# Nanobody mutations against a Streptomyces CARDB domain-containing protein

The target is a CARDB domain-containing protein from Streptomyces, possibly a single domain of it.

Target sequence: MSRDVTVFKPRRDRGSLTVPLSITNSGKKRASYQVEVRITGPGGFDATVRVDTGAVALYPGTSWPTELTVKDPGKPLPDNPVVSIVKNNKRELQS

Starting nanobody (VHH), numbered sequentially along the chain: ELQLVESGGGLVQAGGSLTVSCAASGRTSDIRSMGWSRQAPGKERELVAGIFRSGFAFYADSVKGRFTISRDNAKNTLYLQMNSLKPEDTAMYYCAANTNARPNFLFLGSFNYWGQGTQVTVSG

Folding the sequences together gives this model.
């Protein structure tokens, strides 16, 4: 269960699927995140995308919204995709 | 080059409303996200609201429910409708844009273009 990552309803944008999400650091130390999100749907749509905060760390209590572009070429774009968080690696930094 | 020009700031009584605007010109097709930040005297600049190209919007907790960010893509204009204004909303309000493909996070460090600001003063 991912407590720091919130995924919002996916949107169709032209020929791709966008998945809004927000990372909120609920801990007491600065932290970086590596998150993998899997999106599936009818017709064999199955894609995994990665969100990485990189070298920049989130301060405690801060939220960083982002938006993922998701494609699976050759597959129909799903109307009601199923979204799951398949990896959420949080790395706390020493103060 | 991309230019951002704010307008609409002014003096307003507590409880009142005000809309600030940001006109974008130049290479507007490169914009990935836009936002409003504010800085009160003696305080650090803070992100108030942001909006992605898709229309997904985000708000700081301190303004959620009172402020609305919106964008008119045809006019390349970003708006911030501010309702139920409080004296602590007094600040210079800055328009900002992110033209970088990565990272596409909404936080102050992600913006690479800034306007010069418009002053909002809320008297109580």
């Amino acid at each position: 269960m991912s407590r720091d990552v919130t995924v919002f309803k996916p949107r169709r944008d032209r020929g791709s699927l966008t998945v809004p999400l927000s990372i909120t650091n609920s801990g007491k130390k600065r932290a970086s995140y590596q998150v993998e999100v899997r999106i599936t749907g009818p017709g064999g749509f199955d894609a995994t995308v990665r969100v990485d905060t990189g070298a920049v760390a989130l301060y405690p209590g801060t939220s960083w919204p982002t938006e993922l572009t998701v494609k699976d070429p050759g597959k129909p774009l799903p109307d009601n995709p199923v979204v799951s968080i398949v990896k959420n690696n949080k790395r706390e930094l020493q103060s | 080059e991309l230019q951002l020009v704010e307008s609409g700031g002014g003096l307003v009584q507590a409880g009142g409303s005000l809309t600030v605007s940001c006109a974008a010109s130049g290479r507007t097709s490169d914009i990935r996200s836009m936002g409003w930040s504010r800085q009160a005297p003696g305080k650090e600049r803070e992100l108030v609201a942001g909006i992605f190209r898709s229309g997904f919007a985000f708000y700081a907790d301190s303004v959620k429910g009172r402020f609305t960010i919106s964008r008119d893509n045809a006019k390349n204009t970003l708006y911030l409708q501010m309702n139920s204004l409080k004296p602590e909303d007094t600040a210079m309000y800055y328009c900002a844009a992110n033209t970088n493909a990565r990272p596409n996070f909404l936080f102050l460090g992600s913006f690479n273009y800034w306007g010069q600001g418009t002053q909002v003063t809320v008297s109580g």

All structures and binding outcomes here are predictions, with no experimental measurements behind them.

1. Mutating the nanobody's Phe58 to Arg, in CDR2, is predicted to diminish binding greatly. Phe58 rests against the target's Pro65, whereas the Arg variant cannot be placed on the target with confidence. An aromatic face pairs well with a proline ring, and a flexible, charged chain is probably a poor substitute. The starting design remains the current lead.

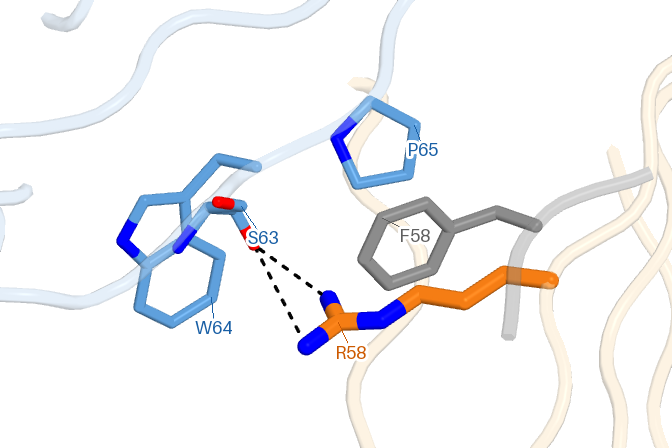
Phe58 to Arg, with the old side chain in gray, the new one in orange and target residues Ser63, Trp64 and Pro65 in blue. Each close-up shows one of several predicted models, with close polar atoms joined by dashes; a bond that most other predictions lack is treated as absent in the text.

2. With Phe52 to Ala in CDR2 and Phe105 to Tyr in CDR3, the nanobody is predicted to bind far more weakly. In the current lead, Phe52 covers target Pro65, Thr66 and Glu67, while Phe105 lies against target Ile23, Val51, Thr53, Trp64 and Thr66. No reliable complex emerges for the variant. Removing one ring or bringing a hydroxyl into a largely nonpolar patch could each be responsible.

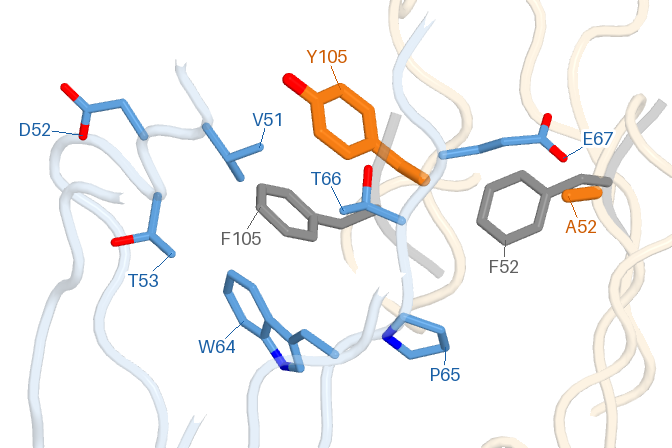
Phe52 to Ala and Phe105 to Tyr, overlaid on the earlier pose, with target Val51, Thr53 and Trp64 through Glu67.

3. Ser54 to Tyr and Phe56 to Ile, both in CDR2, are together predicted to diminish binding sharply. Ser54 has a backbone hydrogen bond with target Arg11 and another hydrogen bond to Glu67, and Phe56 sits on target Phe8 and Pro20. The variant's position is uncertain. Tyr may crowd a small polar site and Ile may miss the aromatic packing, but this round cannot separate the two.

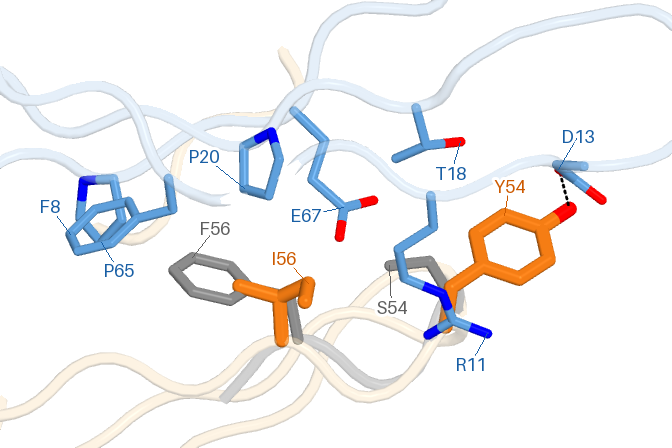
Ser54 to Tyr and Phe56 to Ile beside target Phe8, Arg11, Pro20 and Glu67.

4. Ser54 to Met, made alone, gives a nanobody predicted to bind more weakly. The model finds no convincing arrangement for it. Met is longer than Ser and has no hydroxyl to offer the target's Glu67, so both size and lost hydrogen bonding are plausible causes.

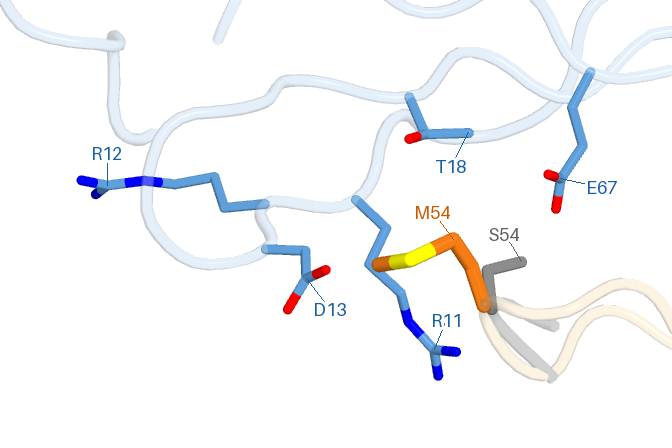
Ser54 to Met among target Arg11, Asp13, Thr18 and Glu67.

5. This round pairs Asn104 to Met with Phe105 to Tyr in CDR3, and the variant is predicted to bind much more weakly. Asn104 makes a backbone hydrogen bond with target Thr66, next to the broad patch under the binder's Phe105. The new contacts cannot be assigned reliably. Tyr105 also features in round 2, which casts suspicion on its hydroxyl, although it has a partner mutation both times.

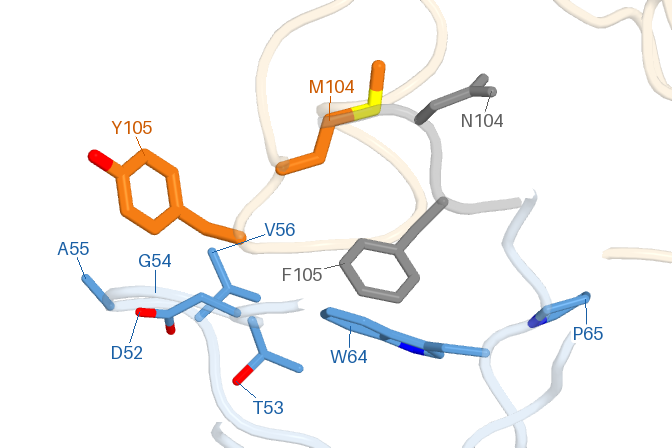
Asn104 to Met and Phe105 to Tyr, overlaid on the earlier pose, with target Thr53, Val56, Trp64 and Pro65.

6. Ser54 to Thr in CDR2, combined with Leu106 to Phe in CDR3, is predicted to diminish binding severely. Leu106 both touches target Pro65 and forms a hydrogen bond with it from main chain to main chain. The variant has no dependable placement. Thr keeps the hydroxyl of Ser54, so the trouble may lie in its extra methyl group, the larger ring at 106, or both.

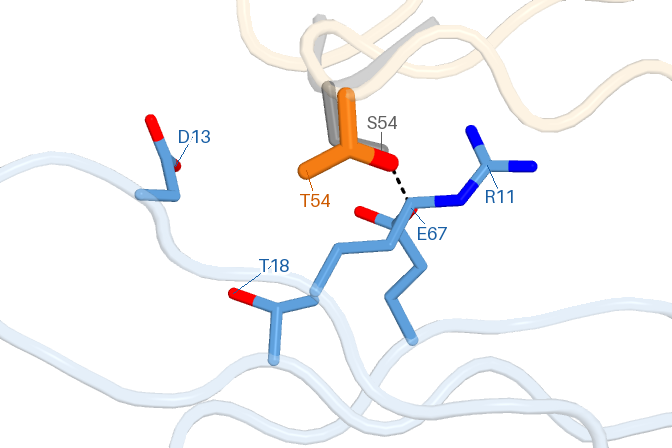
Ser54 to Thr with target Arg11, Asp13, Thr18 and Glu67.

7. Changing Phe52 to Val and Asn104 to Leu yields a design predicted to bind far more weakly. Both original residues meet target Thr66, one by packing and the other through a backbone hydrogen bond, and the mutated complex is too uncertain to read. Val probably cannot span the stretch of strand that Phe covers, though Leu may share the blame.

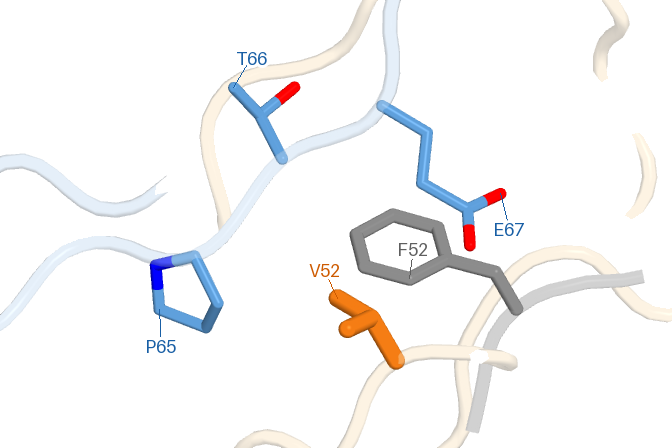
Phe52 to Val next to target Pro65, Thr66 and Glu67.

8. Phe107 to His, in CDR3, is predicted to boost binding, and this variant becomes the current lead. His lies against target Trp64 just as Phe does, while elsewhere the binder's Ser54 loses its backbone hydrogen bond with target Arg11. A smaller, more polar ring may suit this spot while preserving aromatic contact, but the contacts themselves do not explain the gain.

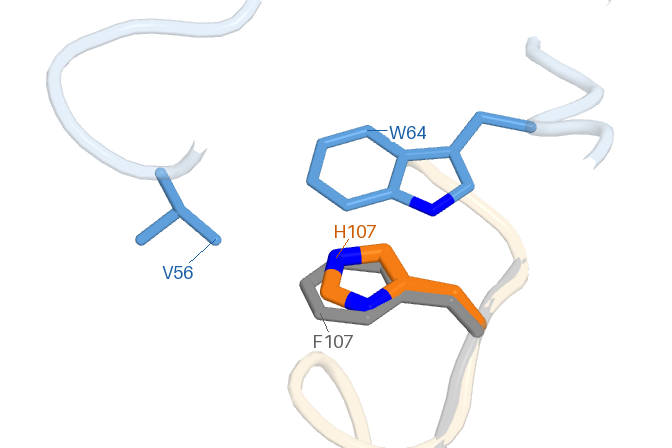
Phe107 to His beside target Val56 and Trp64.

9. With Ser54 to Glu, the nanobody is predicted to bind much more weakly than the current lead. Ser54 still hydrogen bonds to target Glu67 in that lead, whereas the Glu variant finds no trustworthy fit. A longer, negative side chain would probably be both cramped and repelled by the target's carboxylate.

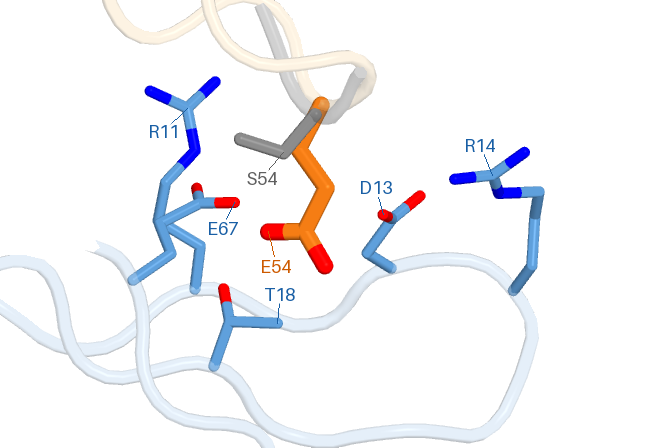
Ser54 to Glu, overlaid on the earlier pose, with target Arg11, Asp13 and Glu67.

10. Arg53 to Trp, in CDR2, is predicted to diminish binding. Arg53 lies against target Arg14 despite their like charges, while Trp only grazes target Asp13. Removing an apparent charge conflict therefore brings no net benefit, perhaps because the rigid ring cannot reproduce the packing of the flexible Arg.

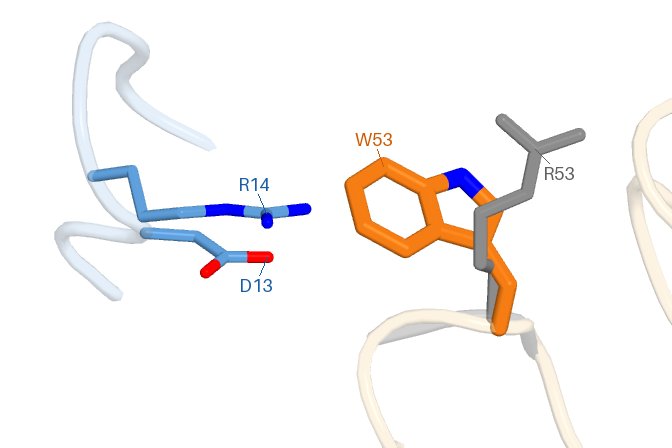
Arg53 to Trp near target Asp13 and Arg14.

11. A variant carrying Phe58 to Trp in CDR2 and Leu108 to Pro in CDR3 is predicted to bind more tightly. It becomes the current lead, with His107 retained. Trp58 keeps the contact with target Pro65 and extends to Ser63, while neither residue at 108 touches the target steadily. Elsewhere, framework Leu47 now meets target Pro65, Arg53 meets target Asp13, and Ser54 regains its backbone hydrogen bond with target Arg11. The broader ring is an appealing explanation, but Pro may also help by stiffening CDR3, and neither is tested alone.

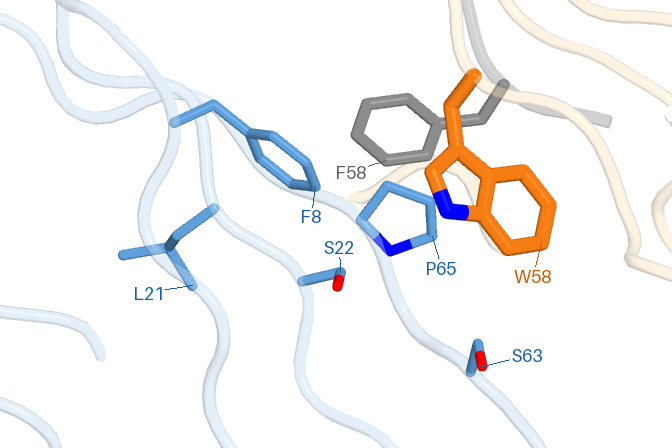
Phe58 to Trp with target Phe8, Ser22, Ser63 and Pro65.

12. Arg32 to Tyr in CDR1 and Ser54 to Ile in CDR2 are jointly predicted to diminish binding greatly. Arg32 has no lasting contact, whereas Ser54 nestles against target Arg11 and Asp13 and hydrogen bonds with Arg11 and Glu67. The variant cannot be positioned reliably. Given the other Ser54 replacements, the bulky, nonpolar Ile is the likelier cause, although an effect of Tyr32 is not excluded.

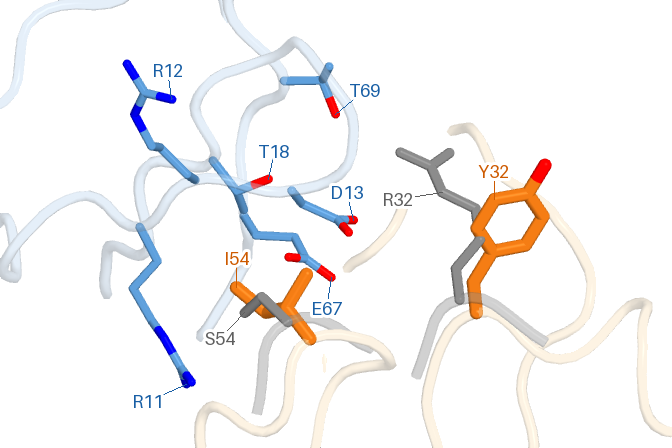
Arg32 to Tyr and Ser54 to Ile with target Arg11, Asp13, Glu67 and Thr69.

13. After Asn104 to Leu and His107 to Leu, both in CDR3, the design is predicted to bind far more weakly. The backbone hydrogen bond with target Thr66 and the contact with target Trp64 both survive. The losses appear elsewhere, as Leu47 leaves target Pro65 and Trp58 leaves target Ser63. This suggests that the mutations shift how the nanobody sits, so intact local contacts are no guarantee of an intact interface.

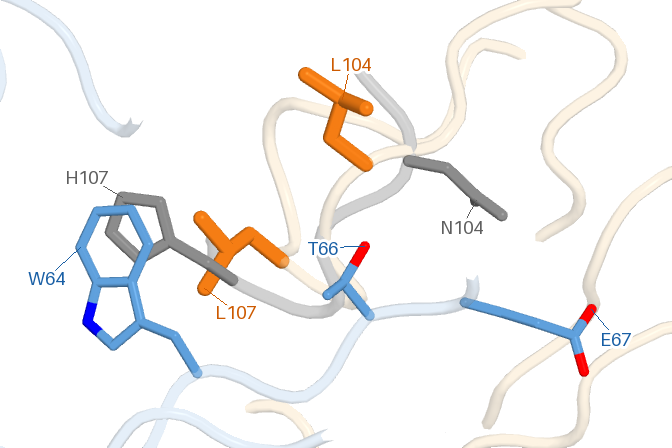
Asn104 to Leu and His107 to Leu beside target Trp64, Thr66 and Glu67.

14. Phe52 to Arg plus Trp58 to Gly is predicted to diminish binding drastically. In the current lead, these two CDR2 rings share target Pro65 and between them also cover Ser63, Thr66 and Glu67. Neither replacement holds a steady contact, and the nanobody adopts a different pose. The two rings together probably help to set its orientation.

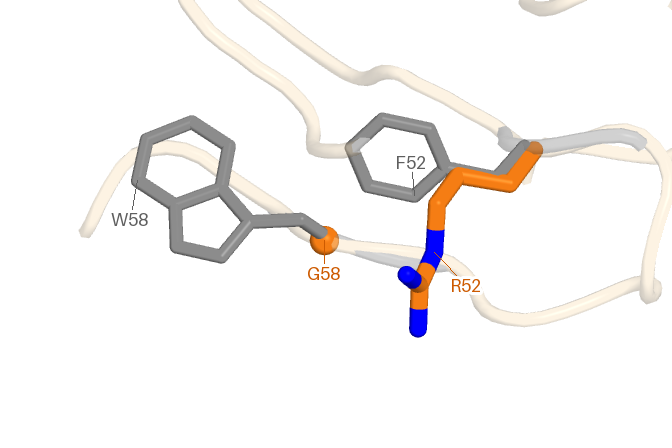
Phe52 to Arg and Trp58 to Gly, with the old binder laid onto the new pose and no target residue near enough to draw.

15. The combination of Arg53 to Glu and His107 to Gly leaves the nanobody predicted to bind much more weakly. Arg53 touches target Asp13 and Arg14 and forms a salt bridge with Asp13, but Glu keeps no stable contact. Gly107 only brushes target Trp64, and Ser54 stops packing against target Arg11. Charge reversal beside the aspartate and loss of the ring could both contribute.

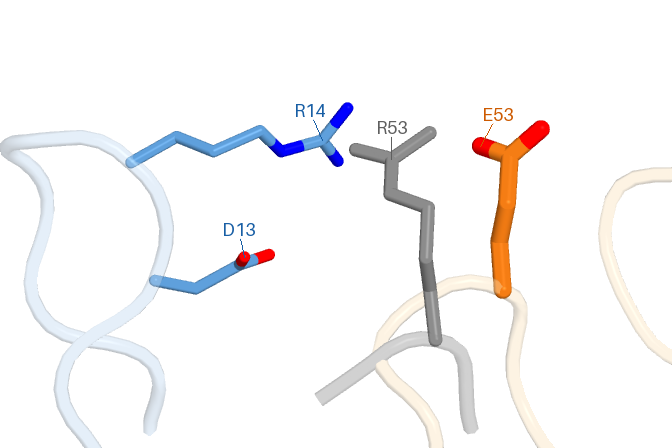
Arg53 to Glu near target Asp13 and Arg14.

16. Phe52 to His and Leu106 to Val are predicted to diminish binding steeply when made together. Both original side chains press on target Pro65, and no credible complex is found without them. His is smaller and more polar than Phe, and Val is shorter than Leu, so either could loosen the nonpolar packing around the proline.

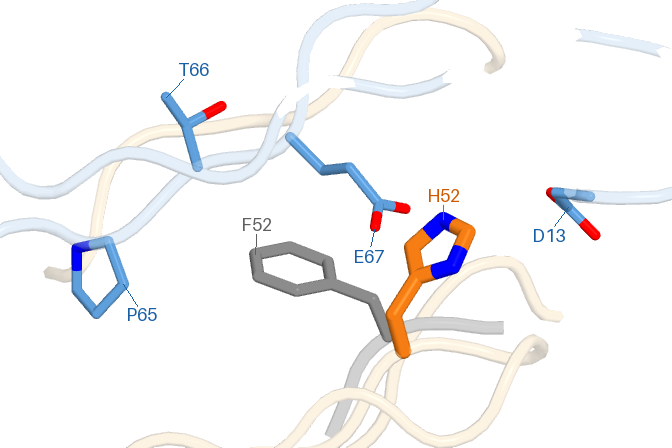
Phe52 to His, overlaid on the earlier pose, with target Asp13, Pro65, Thr66 and Glu67.

17. With Phe52 to Ile as its only mutation, the nanobody is predicted to bind far more weakly. Packing along target Pro65, Thr66 and Glu67 gives way to an uncertain placement. This round isolates position 52 and suggests that hydrophobicity alone is insufficient there, with the broad, flat ring likely to be what matters.

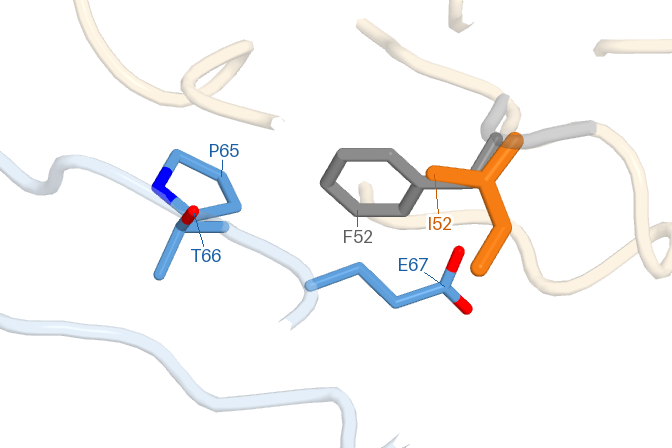
Phe52 to Ile, overlaid on the earlier pose, with target Pro65, Thr66 and Glu67.

18. Asn98 to Arg, in CDR3, is predicted to leave binding about unchanged, and the current lead stays. Neither residue makes steady contact with the target, which may explain the tolerance. Arg53 does lose its packing against target Asp13 and Arg14, as does Ser54 against target Arg11, so those particular contacts may be dispensable.

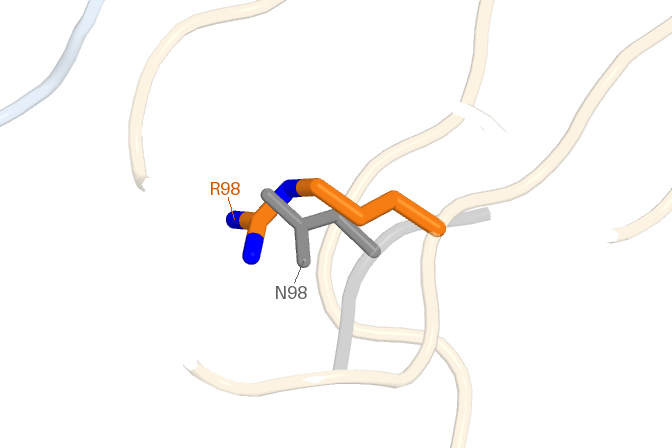
Asn98 to Arg, with no target residue near enough to draw.

The best design overall comes from round 11 and carries Phe58 to Trp, Phe107 to His and Leu108 to Pro. It is predicted to bind far more tightly than the starting nanobody, and its interface is modelled with moderate confidence.

Final sequence: ELQLVESGGGLVQAGGSLTVSCAASGRTSDIRSMGWSRQAPGKERELVAGIFRSGFAWYADSVKGRFTISRDNAKNTLYLQMNSLKPEDTAMYYCAANTNARPNFLHPGSFNYWGQGTQVTVSG

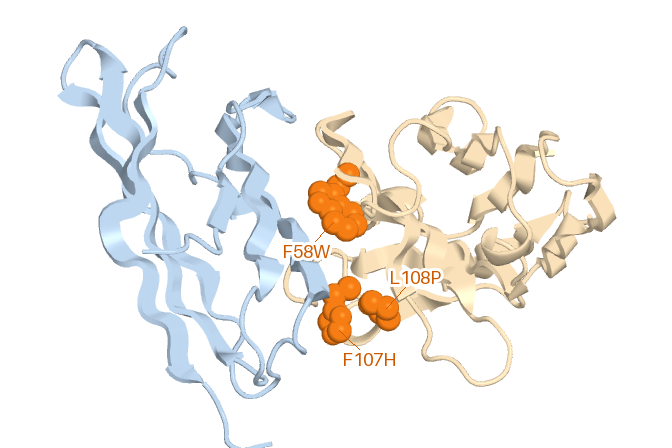
The whole final complex, with the target in pale blue, the binder in pale orange and the side chains that differ from the start as orange spheres.

The predictions favor a binder that covers the target strand from Ser63 to Glu67, surrounding Pro65 with its own Leu47, Phe52, Trp58 and Leu106. Positions 52 and 58 appear to need large aromatic side chains. The binder's Phe56 extends the interface over target Phe8, Arg11 and Pro20, and Phe105 over target Val51, Thr53, Trp64 and Thr66, while Asn104 and Leu106 supply backbone hydrogen bonds. These four are best retained, though none is mutated alone.

Against target Trp64, the predictions prefer His to Phe at binder position 107. Beside target Arg11 and Glu67 they favor the small, hydrogen-bonding Ser54, and near target Asp13 and Arg14 they favor the long, positive Arg53. Pro108 is compatible with this interface, but its own contribution is unknown. The changes to avoid are added bulk or negative charge at 54, Trp at 53, and small, aliphatic or charged replacements for the interface rings.